# A nanobody against a Zn-ribbon motif protein

The target is a Zn-ribbon motif protein, or possibly one domain of it. Its site consists mostly of loops, which mix cysteines with acidic and hydrophobic side chains.

Target sequence: MAKPNKKGPTKTVDICCSKCKTVLFKYRKGGKGALVKCFKERIVKDFTIEPATCPECGGVFARDTLIRGTPAFKIIGGKAIMK

Starting nanobody: QVQLVESGGGVVQTGDSLMLSCTVSGHISSIFLMGWFRQTPRKQREFVAAITWRYGREIYGNSVKGRFTVSRDNAKNMVYLRMNSLKPEDTAVYFCAVLERPAVNKIEEETMDYWGQGTQVTVSS

Structure prediction before any mutation:
Amino acid sequence: MAKPNKKGPTKTVDICCSKCKTVLFKYRKGGKGALVKCFKERIVKDFTIEPATCPECGGVFARDTLIRGTPAFKIIGGKAIMK
Amino acid sequence: QVQLVESGGGVVQTGDSLMLSCTVSGHISSIFLMGWFRQTPRKQREFVAAITWRYGREIYGNSVKGRFTVSRDNAKNMVYLRMNSLKPEDTAVYFCAVLERPAVNKIEEETMDYWGQGTQVTVSS
Repeated sequence: MAKPNKKGPTKTVDICCSKCKTVLFKYRKGGKGALVKCFKERIVKDFTIEPATCPECGGVFARDTLIRGTPAFKIIGGKAIMK
Repeated sequence: QVQLVESGGGVVQTGDSLMLSCTVSGHISSIFLMGWFRQTPRKQREFVAAITWRYGREIYGNSVKGRFTVSRDNAKNMVYLRMNSLKPEDTAVYFCAVLERPAVNKIEEETMDYWGQGTQVTVSS
């Protein structure tokens, strides 16, 4: 369950900074649940300059971590939204 | 398209301060950030400093941190580089550059969309 679905993405969504609304990632989300984490292998396009940091306002929106051994950004509550 | 015109370069002495300006015109709403780069005879074009257009986040290269300040004036469509405590090693052609709305994860010569003509800064010992 922690690993992304290998049968391909169900859809690609924009992950945006909550404060300034700039796009942080284009992401292949595997389910319909709330945005809690982004697995690095599912990031289609990374717009950040510094890891886990909004490139426009500089706000930190996630923690760099492992989830069941898989590299991921764990979203800090309310700092990033899915569009 | 945007156009960039640098000004303020010149010859100064070690320890002096100098401020460079860059005037921006054209399709300004597309700008994500503006940056300053410099090129010396011995090196590739080096990132100096950048500022994001909407939120004013400042980003500095390691060689200039603490000595240089980047700023912008959105009302005048200008970006500035104030250079303090200048050293002979700061001698270079300084370029203003623009990165349009983000599609990159690095600020490098290869990722910038538009460049100014450059202005020479020479720091005498």

Numbering runs sequentially along each chain, without an antibody scheme. The site spans target C20, T22, V23, D46 to E50 and C54 to G58.

All structures and binding effects here are computed rather than measured. Each step changes the nanobody and compares it with the best design so far, the reference. The first reference is the starting design, which the model cannot place reliably on the target.

## Step 1: R54→H, R57→T, A103→Y

If we introduce these changes, we see looser predicted binding. CDR2 gives up two arginines and CDR3 gains an aromatic ring. Neither design has a dependable pose, so contacts cannot explain the decline.

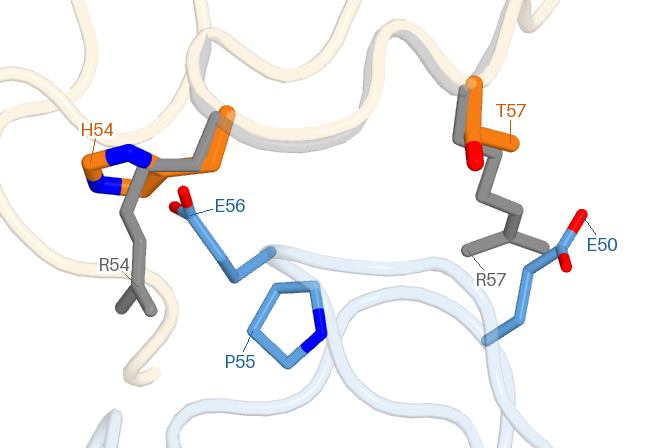
R57→T and R54→H near target E50, P55 and E56, with the old binder laid onto the new pose (old side chains gray, new orange, target blue). Dashes in these pictures mark polar contacts in a single prediction; only those that persist from model to model count as bonds in the text.

## Step 2: I59→Y

With I59→Y, predicted affinity rises sharply, and this becomes the reference. A defined pose emerges, in which the CDR2 tyrosine rests against target I49 and hydrogen-bonds to the backbone of target P55. Isoleucine offers only hydrocarbon, whereas tyrosine pairs a broad ring with a hydroxyl, which probably anchors the loop.

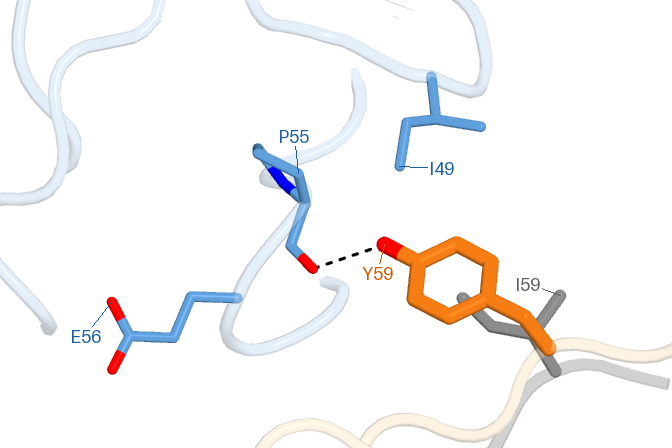
I59→Y beside target I49, P55 and E56.

## Step 3: T52→G, Y59→H, P102→I

Against the target, this form is predicted to perform far worse than the reference, and its placement becomes uncertain. Besides replacing the tyrosine, it removes T52, which lies against target E56 and hydrogen-bonds to its backbone. P102 in CDR3 only grazes target T22 and F47. The blame cannot be divided here.

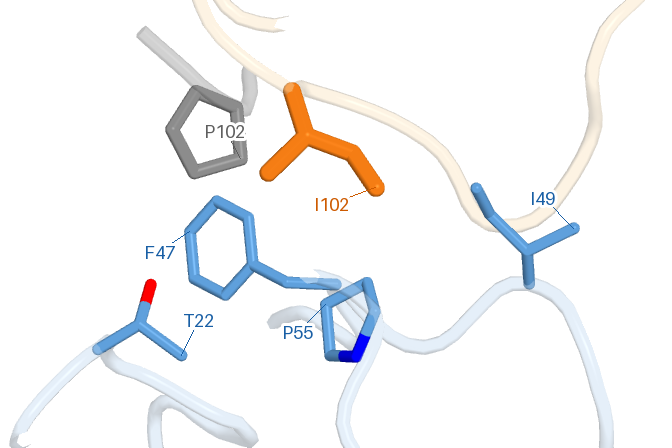
P102→I near target T22, F47, I49 and P55.

## Step 4: Y55→M

Predicted binding after Y55→M is on par with that of the reference, which stays. Methionine keeps the CDR2 tyrosine's contacts with target C20, E56 and C57 but lets go of K19. Both the ring and the K19 contact appear dispensable.

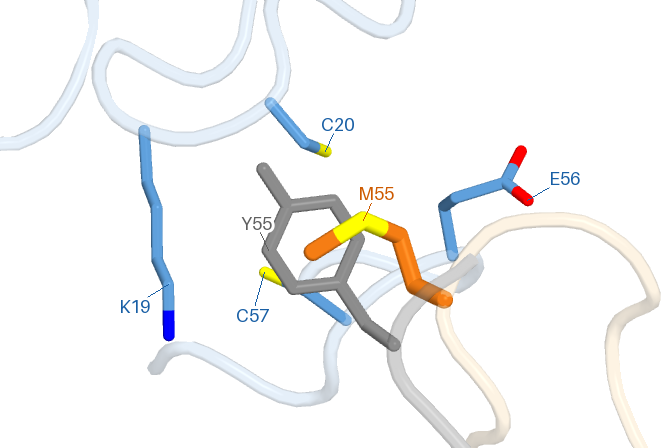
Y55→M beside target K19, C20, E56 and C57.

## Step 5: Y59→V

Introducing Y59→V gives much looser predicted binding, with no reliable pose. Valine is short and lacks a hydroxyl, so it presumably cannot span target I49 and the P55 backbone as tyrosine does.

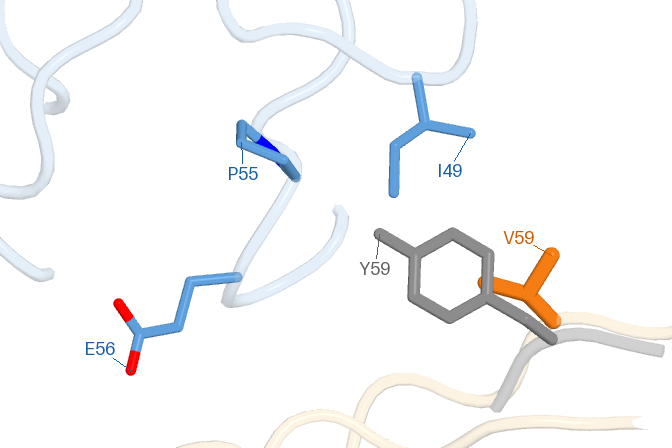
Y59→V near target I49, P55 and E56.

## Step 6: F32→Y

With F32→Y, predicted affinity stays about where it was, and the reference keeps phenylalanine. This CDR1 ring touches target P55 and E56, the tyrosine only E56. Binder R57 also trades a hydrogen bond to the target C54 backbone for contact with E56. The added hydroxyl brings no evident benefit.

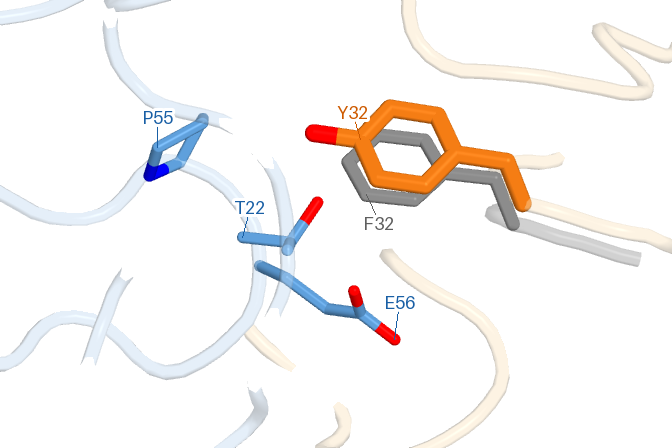
F32→Y near target T22, P55 and E56.

## Step 7: N105→Y

The N105→Y form performs worse than the reference in the prediction. The CDR3 asparagine skims target D46 to I49, and the larger tyrosine merely brushes F47 and I49. Such faint contacts leave the decline unexplained.

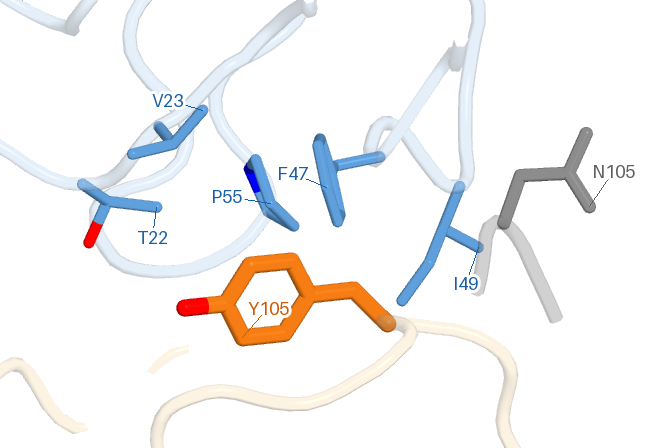
N105→Y near target T22, V23, F47, I49 and P55, with the old binder laid onto the new pose.

## Step 8: Y59→R

Modelled binding after Y59→R is far worse than that of the reference, and the pose is no longer dependable. Arginine has length and hydrogen-bond donors, but its flexible, charged chain seems a poor substitute for a ring against target I49.

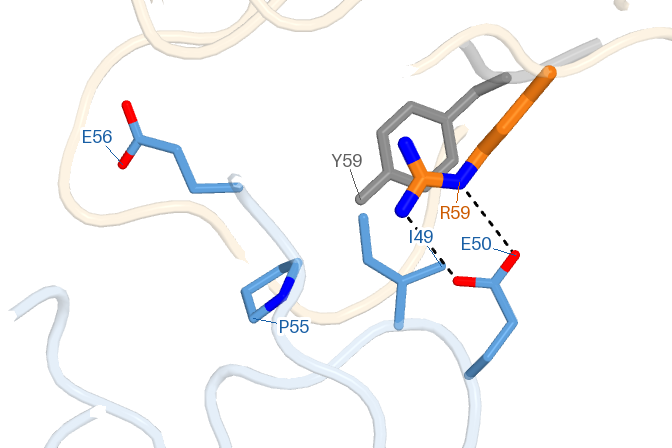
Y59→R near target I49, E50, P55 and E56.

## Step 9: T52→V, Y59→F, I107→Y

If we make these changes, predicted binding loosens. Both CDR2 substitutions remove a hydroxyl, and the hydrogen bonds to the target E56 and P55 backbones disappear. F59 meets target I49 and E50, while Y107 in CDR3 scarcely reaches I49, which isoleucine contacts well. The pose shifts, taking binder Y55 from target K19, C20 and E56 toward G58. The hydroxyls may hold the binder in register, though no change is isolated.

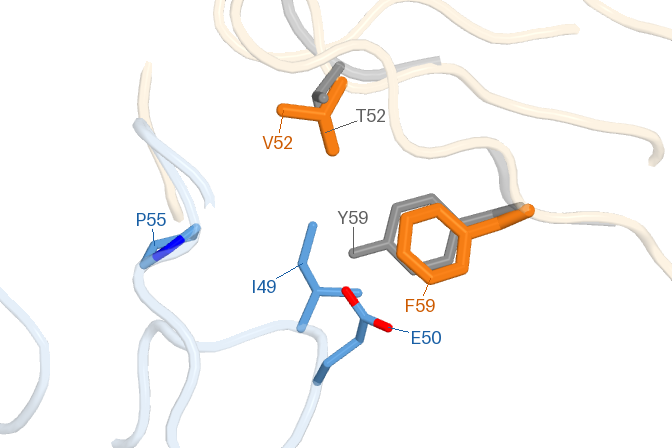
Y59→F and T52→V near target I49, E50 and P55, with the old binder laid onto the new pose.

## Step 10: F32→K

With F32→K, computed affinity falls steeply. Lysine leaves target P55 and hardly touches E56, despite their opposite charges. Binder R54 also loses its salt bridge to E56, gaining a backbone hydrogen bond instead. Since tyrosine is tolerated here, a ring probably supports this part of the interface.

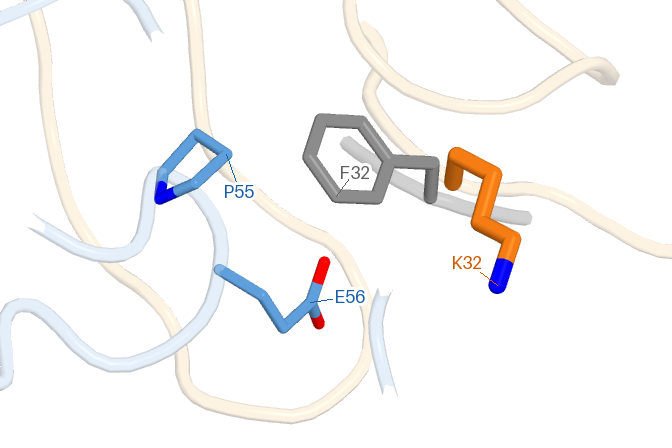
F32→K beside target P55 and E56.

## Step 11: A103→P

The A103→P form is predicted to perform better than the reference and replaces it. Alanine only grazes target F47, whereas proline nestles against T22, F47 and P55. Its ring adds nonpolar surface and may also stiffen CDR3 in a suitable shape.

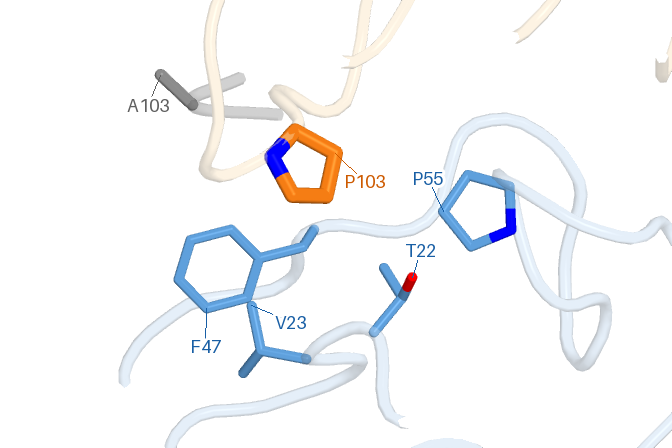
A103→P among target T22, V23, F47 and P55.

## Step 12: N105→K

Predicted binding after N105→K is far worse than that of the reference. Lysine replaces asparagine's faint contacts with a salt bridge to target D46. However, binder R101 loses its salt bridge to target E56, and P103 parts from T22 and P55. Like tyrosine, this larger side chain may disturb CDR3, but that is only an inference.

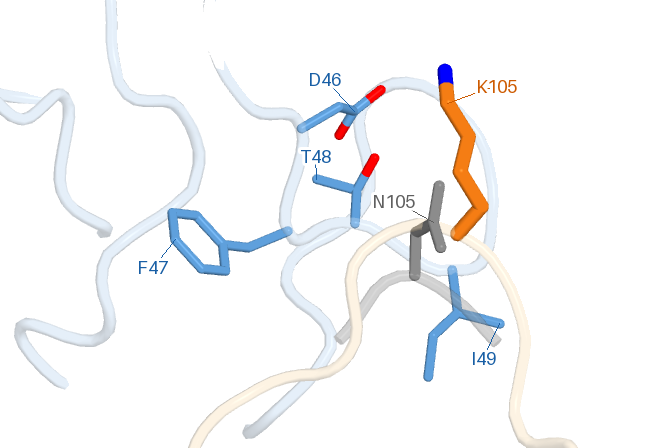
N105→K near target D46, F47, T48 and I49.

## Step 13: Y55→S, R57→H, P102→L

Introducing these changes gives tighter predicted binding, and all three carry into the new reference. Serine gives up target K19 and C20 but hydrogen-bonds to E56 through both backbone and side chain. Histidine stays against target C57 and G58, with a hydrogen bond to E50 replacing arginine's salt bridge there and its bond to the C54 backbone. Leucine extends proline's F47 contact to P55, and binder Y59 gains contact with E50.

No single change can take the credit. The R101 and P103 contacts lost in step 12 vanish here too, so their loss alone is unlikely to explain that decline.

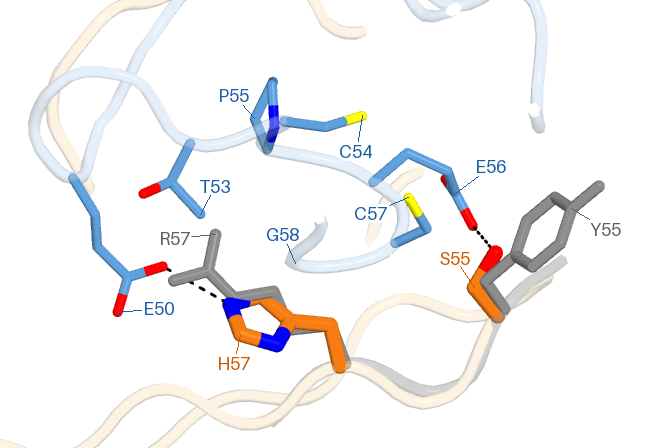
R57→H and Y55→S near target E50 and T53 to G58.

## Step 14: S30→N, Y59→I, E108→D

With these changes, predicted affinity falls. Positions 30 and 108 have no lasting target contact before or after. Isoleucine keeps target I49 and E50 but loses both the packing and the hydrogen bond at P55, from which binder L102 also withdraws. Position 59 is therefore the likeliest cause.

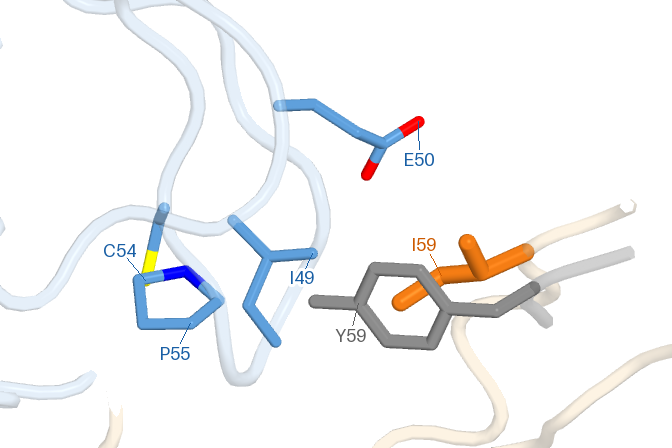
Y59→I near target I49, E50, C54 and P55.

## Step 15: T52→I, N105→F, I107→V

This form is expected to perform far worse than the reference, and the model cannot settle its pose. It removes the hydroxyl that bonds to target E56, enlarges position 105 and shortens the side chain against target I49. Any of these could contribute.

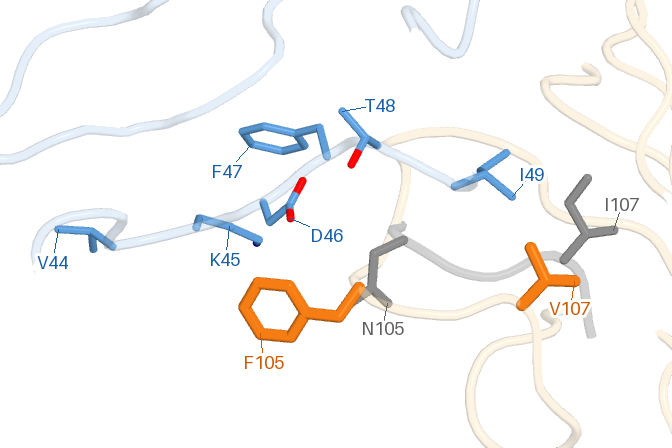
N105→F and I107→V near target V44 to I49.

## Step 16: T52→N

Computed binding after T52→N is far worse than that of the reference, with no trustworthy pose. Asparagine can form hydrogen bonds, so polarity alone seems insufficient. Threonine's compact, branched shape probably sets its hydroxyl at the right distance from the target E56 backbone.

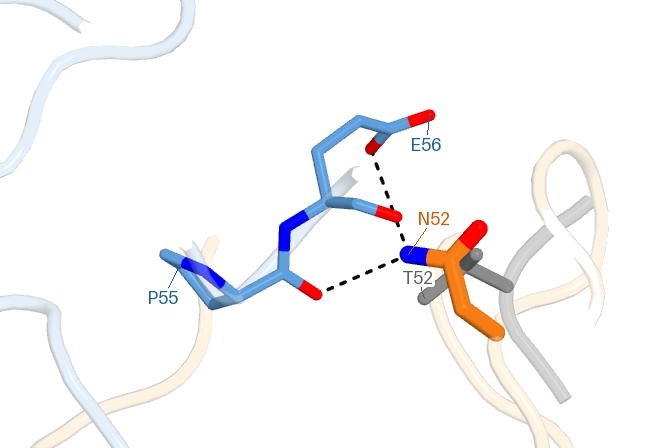
T52→N beside target P55 and E56.

## Step 17: F32→Y, R54→E, I107→P

If we introduce this trio, predicted binding becomes much looser and the placement doubtful. R54 in CDR2 forms a salt bridge with target E56 and hydrogen-bonds to T22 and the C20 backbone, so glutamate plausibly turns attraction into repulsion. F32→Y was neutral earlier, but losing I107 against target I49 may also matter.

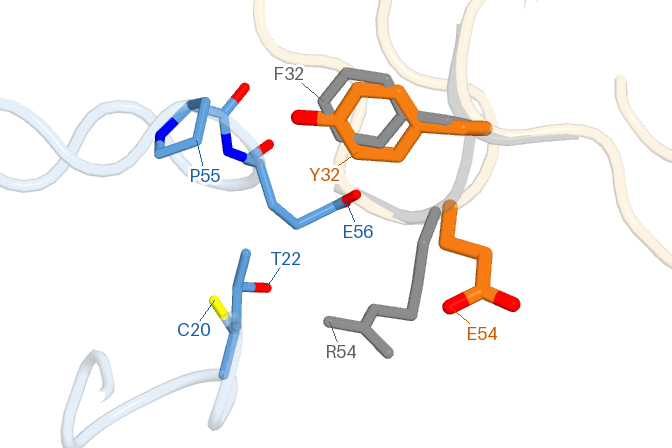
F32→Y and R54→E near target C20, T22, P55 and E56, with the variant laid onto the earlier design's pose.

## Step 18: Y59→H

With Y59→H, predicted affinity drops sharply. Histidine retains target I49 and the hydrogen bond to the P55 backbone, but no longer lies against E50 or P55. Binder L102 gains contact with target T22, without compensating. The hydrogen bond apparently needs tyrosine's larger ring alongside it.

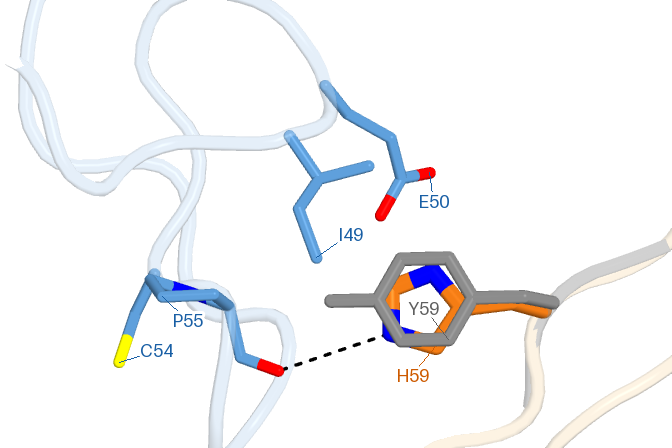
Y59→H near target I49, E50, C54 and P55.

## Step 19: S55→R

The S55→R form performs worse than the reference in the model. Arginine adds contact with target C20 and keeps the backbone hydrogen bond to E56, but loses serine's side-chain bond and forms no salt bridge. That short polar link may be worth more than extra reach.

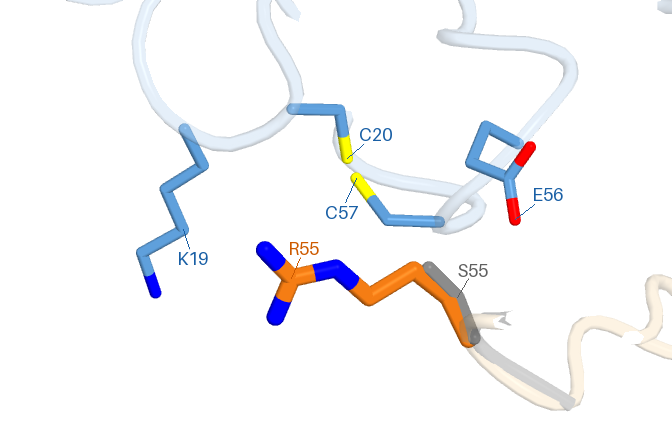
S55→R near target K19, C20, E56 and C57.

## What the target wants from a binder

The best design is that of step 13, carrying Y55→S, R57→H, I59→Y, P102→L and A103→P. It has a confidently modelled interface and is predicted to bind far better than the start.

Final nanobody: QVQLVESGGGVVQTGDSLMLSCTVSGHISSIFLMGWFRQTPRKQREFVAAITWRSGHEYYGNSVKGRFTVSRDNAKNMVYLRMNSLKPEDTAVYFCAVLERLPVNKIEEETMDYWGQGTQVTVSS

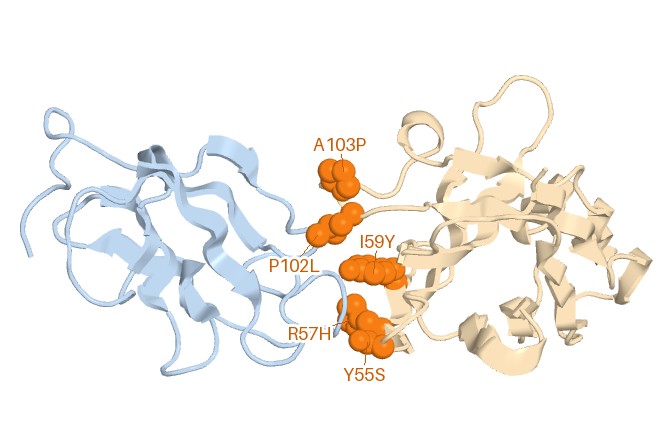
The final complex, with the target pale blue, the binder pale orange and side chains that differ from the start as orange spheres.

The predictions favor a CDR2 fitted closely around target P55 and E56. Binder position 59 wants tyrosine, whose ring covers target I49, E50 and P55 while its hydroxyl reaches the backbone. Position 52 favors threonine against E56, and position 32 an aromatic ring beside it. R54 supplies positive charge for E56, while S55 and H57 hydrogen-bond to E56 and E50, although these three residues are supported mainly by combined changes. In CDR3, nonpolar L102 and P103 cover target F47, and I107 meets I49.

The predictions argue against replacing Y59 or T52, putting lysine at 32 or arginine at 55, enlarging N105, and probably reversing the charge at 54. On this acidic surface, added positive charge is no shortcut: the modelled interface rewards snug rings and well-placed hydrogen bonds.